# Fitting a nanobody to the strands of a YceI-like protein

The surface we are looking at is made mostly of β-strands, where acidic side chains and histidines lie among threonines, alanines and valines. It belongs to our target, a lipid/polyisoprenoid-binding YceI-like domain-containing protein from Maricaulaceae.

Target: MLRTSLLALAGLALMAPTALAQDWTVDHDASSVAFETTVSGGAVTGAFDTWTAAITLDPADLENARIEASVTTASGSTGNRQMDDSMLSNAGLNPTDFETARFVSDDIRATDTGYEAHGILTIRGSDQPLVMPFTLDITDGRAVADSHFVIARTDFGIGGSSWGSAAAEIAMVLHIEADAAN

Starting nanobody: EVQLVESGGGLVQPGGSLRLSCAASGFTFENYYMSWVRQAPGKGLEWVAVILVVLGVTDYVDSVKGRFTISRDNAKKSLYLQMNSLRAEDTAVYYCARRKHGHVYGVDGVDVRGQGTLVTVSS

Modelled complex:
């Protein structure tokens, strides 16, 4: 006599449906990927016009949350031609060899003031760990997120020591609006 | 409701000083680039200054560099413009302005402004 009923019931229990992930469709026109820095003590600001973000995030299910973002490096501009030429040069972002900069999260956590995306930022072929803080407001299926963080361009080999008048600190200023995909 | 309320305008002699203030409400002030813009009598809107959010970096239209100073106090949700060495050509209505995200310069990047405060520089 085969006593397989108990294993069959256990197998059926493992087929229970899991919670659906919450994906977001980014509203690119309402969103921006901007940055701030200084050169010779003067303000330099700019933005990247071409980027994508694949976002799965439900605040009630952060274990399944992920962010995968890609910025087209050639799309960066400051409104100053000479600074843009430097930023897009081989010593800068080098778009010829490094078409994209990328962030991929591995862990998204709630904090007292918002959220943190832990992951890897890749610029100019250099991988660096990043903790990206962000705030998030979800109202009627619309998400609004803001993130401010500082990176060091020299950690990515951008400009090296030859850019002595340019600050190493680059402040990223992100504003993302998105609609629930489902 | 997003609101920007300017104050501190008035009549001043050439070479004088004024300090403009702006009280912000209804939005997360510290997340936005902020500007002063102005409109002289019979003229279009002109961008004057911007202040950034993370590094606190500022920039100005050339005609006011060295004379005007933009500043912010995020705890008080307030924006300021210190105007020194005022000239007749600085006569304008001055507006506190919130900027669209990613838009640093010019008047096209302004999405909210207040009612304005009049500055008159006259003998």
């Amino acid at each position: 006599m085969l006593r397989t009923s108990l294993l069959a019931l256990a197998g059926l229990a493992l087929m229970a449906p899991t919670a659906l992930a919450q994906d977001w469709t980014v509203d690119h026109d309402a969103s921006s990927v901007a940055f701030e820095t200084t050169v010779s003590g003067g303000a330099v600001t700019g933005a990247f016009d071409t980027w994508t973000a694949a976002i799965t995030l439900d605040p009630a299910d952060l274990e399944n949350a992920r962010i995968e973002a890609s910025v087209t490096t050639a799309s960066g501009s400051t409104g100053n031609r000479q600074m843009d030429d430097s930023m897009l040069s081989n010593a800068g972002l080098n778009p010829t060899d490094f078409e994209t900069a990328r962030f991929v999260s591995d862990d998204i956590r709630a904090t007292d003031t918002g959220y943190e995306a832990h992951g890897i930022l890749t610029i100019r072929g250099s991988d660096q760990p990043l903790v990206m803080p962000f705030t998030l407001d979800i109202t009627d299926g619309r998400a609004v997120a803001d993130s401010h963080f500082v990176i060091a361009r020299t950690d990515f080999g951008i400009g090296g020591s030859s850019w002595g008048s340019a600050a190493a600190e680059i402040a990223m200023v992100l504003h993302i609006e998105a609609d629930a995909a489902n | 409701e997003v609101q920007l309320v300017e104050s501190g305008g008035g009549l001043v002699q050439p070479g004088g000083s004024l300090r403009l203030s702006c009280a912000a409400s209804g939005f997360t002030f510290e997340n936005y680039y902020m500007s002063w813009v102005r409109q002289a009598p019979g003229k279009g809107l002109e961008w004057v200054a911007v202040i950034l959010v993370v590094l606190g970096v500022t920039d100005y239209v050339d005609s006011v560099k060295g004379r005007f100073t933009i500043s912010r106090d995020n705890a008080k949700k307030s924006l300021y413009l210190q105007m020194n060495s005022l000239r007749a050509e600085d006569t304008a209505v001055y507006y506190c302005a919130r900027r669209k995200h990613g838009h640093v310069y010019g008047v096209d990047g302004v999405d909210v402004r207040g009612q304005g405060t009049l500055v008159t520089v006259s003998s």

Numbering runs sequentially along each chain, with no antibody scheme. At the start, the binder's CDR2 loop lies along the strand carrying target E36, CDR1 reaches target E36 and D146, and CDR3 meets target T45 and H175.

Every structure and outcome here comes from computation, and nothing has been measured. Each design makes one edit to the best sequence so far, which we call the reference.

## 1. V104->I

We begin in CDR3 with V104->I, and the prediction is essentially unchanged. Valine rests against target T45, and so does isoleucine. The extra carbon seems tolerated but finds no new partner, so the reference keeps valine.

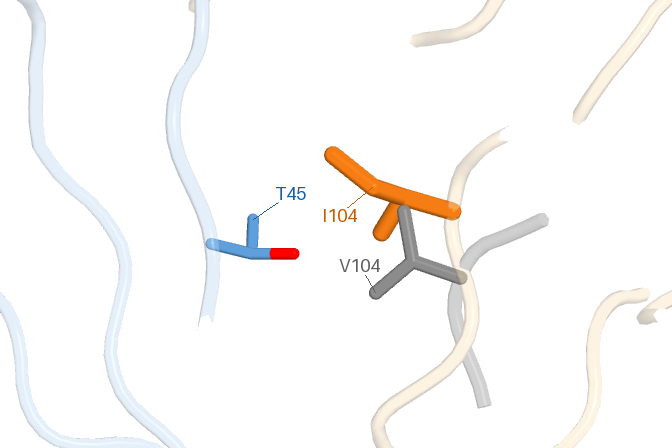
V104->I beside target T45, with the old side chain in gray, the new one in orange and target residues in blue. Dashes in these pictures mark polar contacts in a single prediction; some don't hold up in repeat predictions, and the text doesn't count them.

## 2. L55->N

In CDR2, L55->N brings a large predicted loss. Leucine lies against target E36 and A171 and makes a backbone hydrogen bond to E36. With asparagine, the binder cannot be placed reliably. A polar amide is probably a poor substitute for leucine's nonpolar packing, and leucine stays.

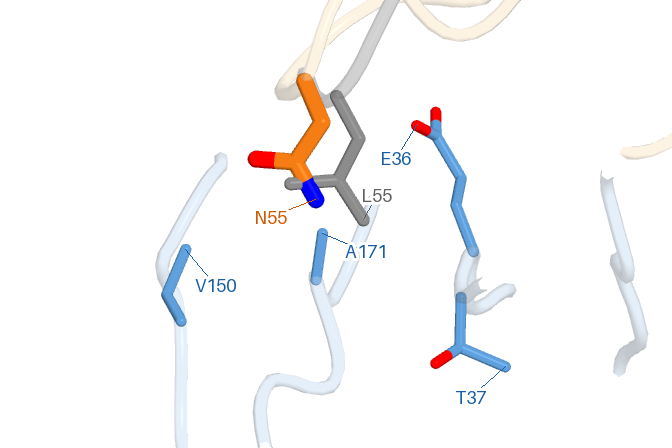
L55->N with target E36, T37, V150 and A171.

## 3. V57->Y

Two residues along, V57->Y also gives a large predicted loss. Valine sits against target T38 and A43, whereas the tyrosine design has no dependable pose. There may be too little room for a ring beside those residues, so we keep valine.

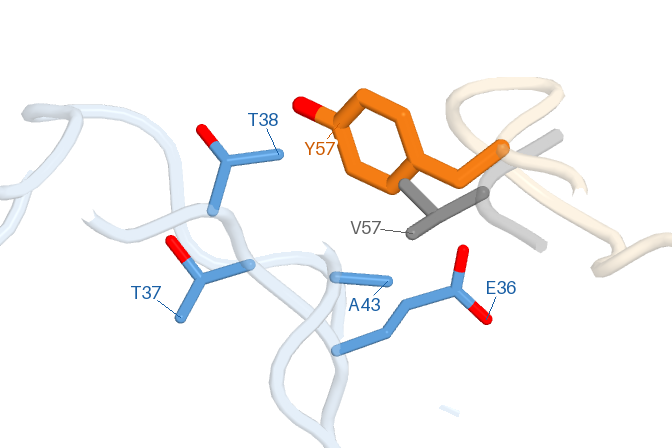
V57->Y with target E36, T37, T38 and A43.

## 4. L55->Y

Back at binder position 55, L55->Y is a predicted loss, though a milder one than with asparagine. Leucine's fit against target E36 and A171 again gives way to an uncertain pose. Tyrosine perhaps supplies some nonpolar surface but in an awkward shape, and leucine remains.

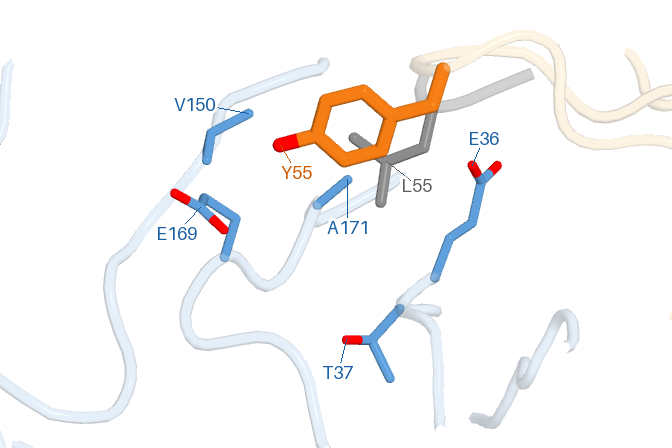
L55->Y with target E36, T37, V150, E169 and A171.

## 5. Y105->F

In CDR3, Y105->F produces a predicted gain. Tyrosine only grazes target A43 and T45, while phenylalanine settles against T78 and G79 in a target loop. Removing the hydroxyl may let the ring take up that position. This design becomes the reference.

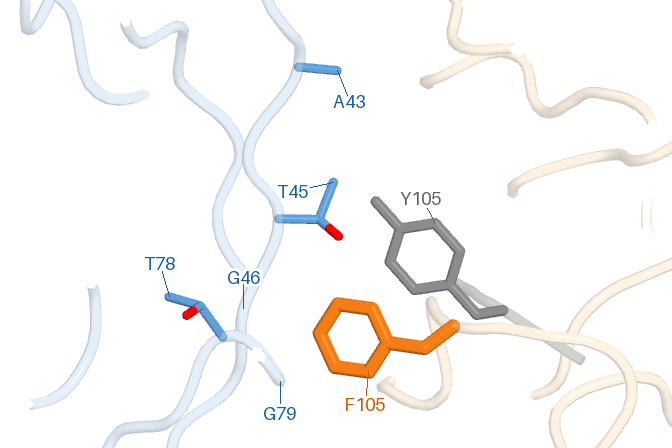
Y105->F with target A43, T45, G46, T78 and G79.

## 6. T58->N

With T58->N in CDR2, we get a predicted gain. Both of these small polar residues merely brush target A43, so the contacts do not explain the result. We carry N58 forward alongside F105.

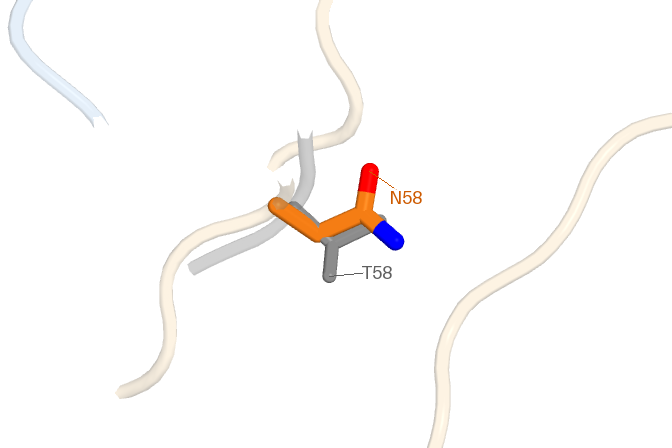
T58->N, with no target residue near enough to draw.

## 7. G56->D

G56->D, in the same loop, yields a predicted gain. Neither residue holds a steady contact with the target. Aspartate is less flexible than glycine and might help set the loop's shape, but that is conjecture. D56 joins N58 and F105 in the reference.

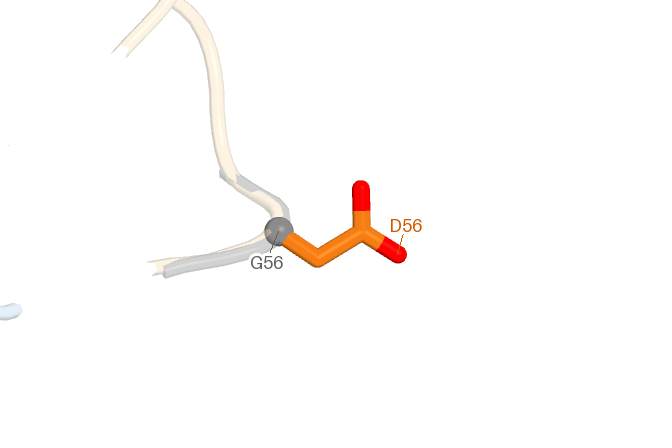
G56->D, with no target residue close enough to show.

## 8. H103->V

The CDR3 edit H103->V leaves the prediction about level. Neither side chain engages the target consistently. Next door, binder G102 loses its backbone hydrogen bond to target S32, at no evident cost. The reference keeps histidine.

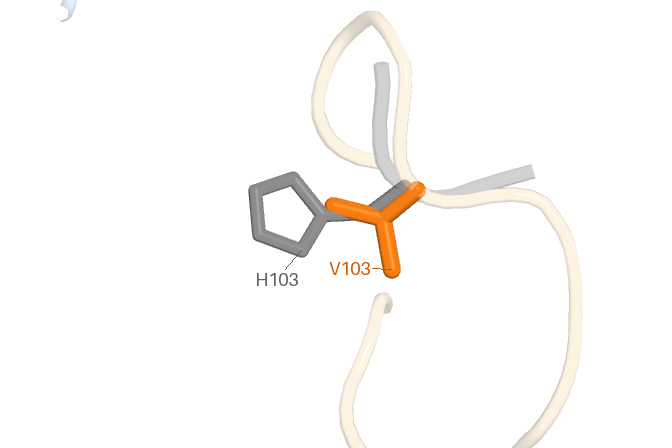
H103->V, with no target residue within drawing range.

## 9. Y32->F

Turning to CDR1, Y32->F makes no appreciable predicted difference. Neither ring has a lasting contact with the target, so the hydroxyl presumably matters little to the interface here. The edit is not kept.

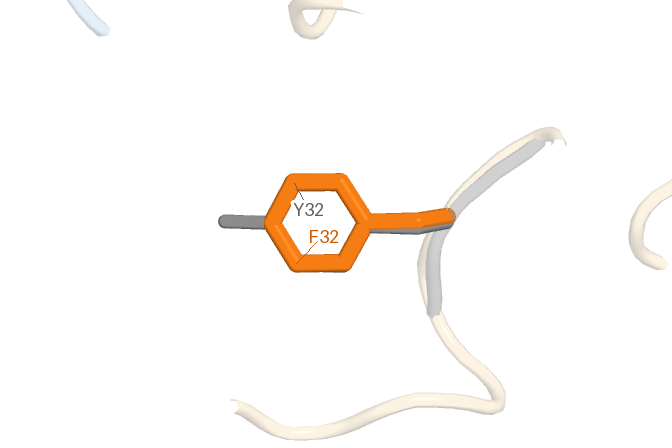
Y32->F, with no target residue near enough to appear.

## 10. G102->I

A predicted loss follows G102->I in CDR3. Glycine makes a backbone hydrogen bond to target S32. Isoleucine instead bonds through its backbone to target T45 and leans on it, while binder V104 loses its own packing there. The added bulk seems to rearrange the loop at a neighbor's expense, and glycine stays.

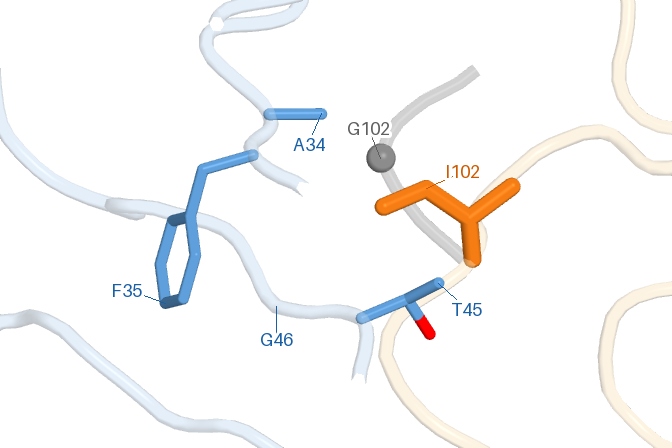
G102->I, with the old binder laid onto the new pose, beside target A34, F35, T45 and G46.

## 11. F105->Q

F105->Q comes out about even with the reference in the prediction. Phenylalanine lies across target S77, T78 and G79, whereas glutamine hydrogen-bonds to the backbone of T78. The bond from binder G102 to target S32 also disappears. Apparently either packing or a polar bond can engage this target loop. We retain F105.

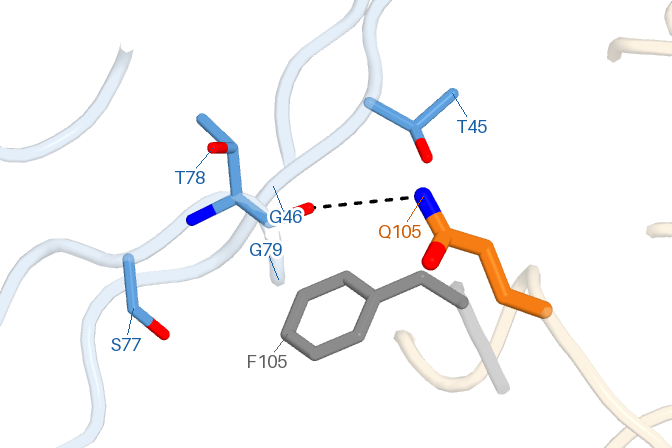
F105->Q with target T45, G46, S77, T78 and G79.

## 12. H101->L

Still in CDR3, H101->L leads to a predicted loss. Histidine both touches target H175 and hydrogen-bonds to it, but leucine can only touch. Meanwhile, binder Y33 trades its contact with target V173 for one with T45. The missing bond is a likely cause, although that shift may contribute. Histidine remains.

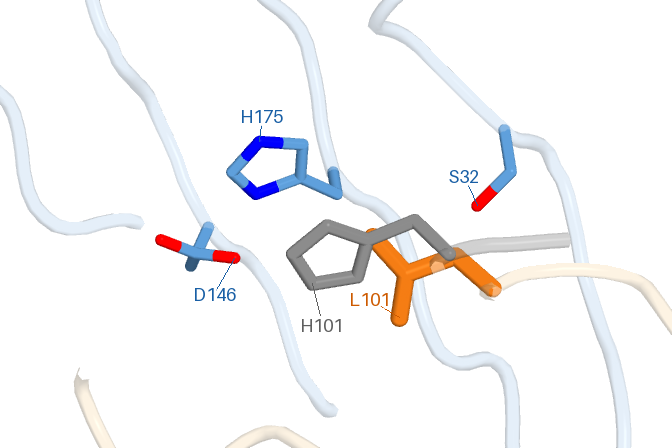
H101->L with target S32, D146 and H175.

## 13. N31->L

For N31->L in CDR1, the result is a predicted loss. Asparagine rests on target D146 and hydrogen-bonds to it, and leucine keeps the contact without the bond. A carboxylate is generally better served by an amide neighbor than by a hydrocarbon, which may be the explanation. We keep asparagine.

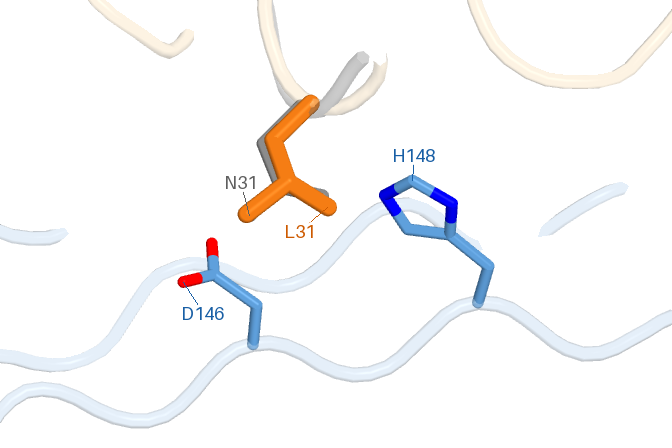
N31->L with target D146 and H148.

## 14. L52->W

In CDR2, L52->W causes a large predicted loss. Leucine contacts target E36 and T45, and tryptophan extends that reach to T37, A43 and V44. Binder D59 now meets target A43, while binder L55 comes away from target T37. The bulky ring plausibly disturbs how CDR2 sits, so touching more of the target need not mean fitting it better. Leucine stays.

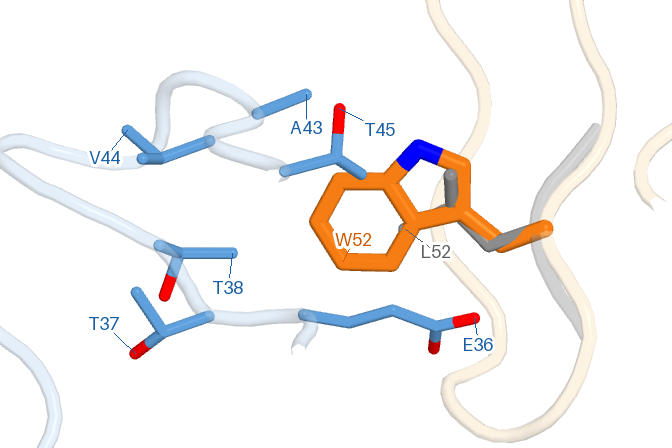
L52->W with target E36, T37, T38, A43, V44 and T45.

## 15. V54->Y

V54->Y, also in CDR2, registers a predicted loss. Tyrosine preserves valine's backbone hydrogen bond to target E36 and its contacts with H148 and A171, and it adds V150. Elsewhere, binder Y33 parts from target V173, and binder G102 loses its bond to target S32. Making room for the ring may nudge the other loops, so valine remains.

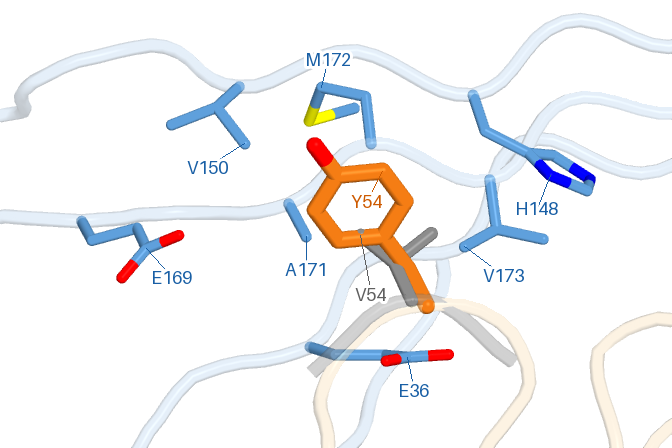
V54->Y with target E36, H148, V150, A171 and V173.

## 16. V53->D

One residue earlier, V53->D incurs a large predicted loss. Valine nestles against target H148 and V173 while its backbone bonds to E36. With aspartate, no trustworthy pose emerges. Burying a negative charge on this partly nonpolar patch, near the acidic E36, is probably costly. The reference is unchanged.

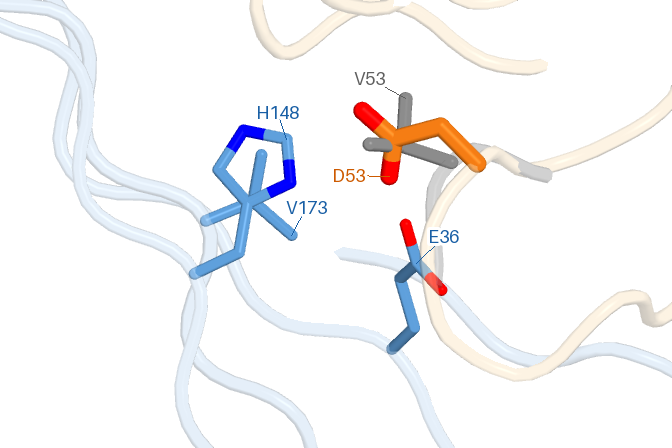
V53->D with target E36, H148 and V173.

## 17. V54->T

With V54->T, we see a predicted loss. Threonine keeps the backbone bond to target E36 and the contact with A171, but gives up valine's packing against H148. The two side chains are nearly the same shape, which points to polarity as the problem. Taken with the tyrosine result, this suggests the position needs to be both compact and nonpolar, and valine stays.

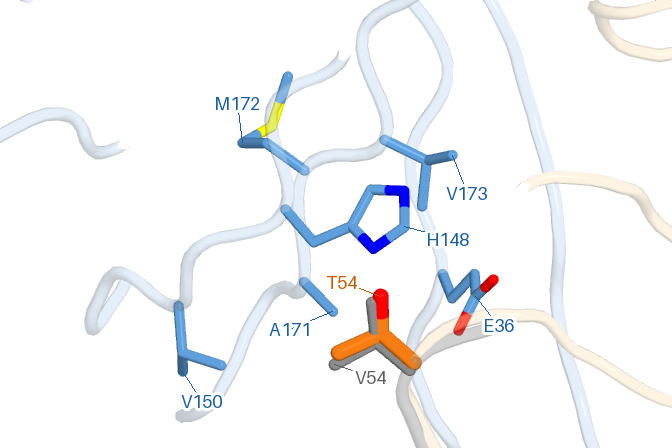
V54->T with target E36, H148, V150, A171 and V173.

## What this target wants from a binder

The best design overall carries G56->D + T58->N + Y105->F. It shows a large predicted gain over the start, and its interface is modelled with confidence.

Final nanobody: EVQLVESGGGLVQPGGSLRLSCAASGFTFENYYMSWVRQAPGKGLEWVAVILVVLDVNDYVDSVKGRFTISRDNAKKSLYLQMNSLRAEDTAVYYCARRKHGHVFGVDGVDVRGQGTLVTVSS

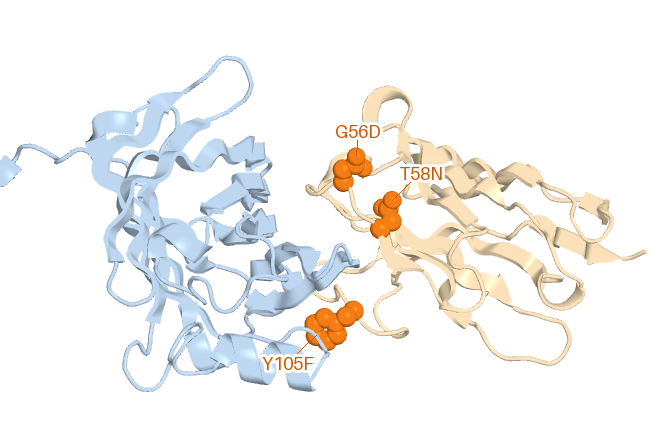
The final complex, with the target in pale blue, the binder in pale orange and the side chains that differ from the start as orange spheres.

The predictions favor an interface centered on CDR2. Binder V53, V54 and L55 make backbone hydrogen bonds to target E36, and together with binder L52 and V57 they lay aliphatic side chains of modest size against the strands. Around that core, the favored residues offer hydrogen bonds: binder N31 to target D146, and binder H101 to target H175. Binder Y33 also bonds to target E36, though no edit tests it.

In the binder's CDR3, the predictions favor glycine at 102, accept valine or isoleucine at 104, and prefer a residue at 105 that reaches the target loop around T78, as phenylalanine and glutamine both do. They also favor binder D56 and N58, for reasons the contacts leave open.

What they discourage is putting large rings or polar groups in place of the aliphatic CDR2 residues, adding bulk at binder position 102, and replacing the hydrogen-bonding side chains at binder positions 31 and 101 with purely nonpolar ones.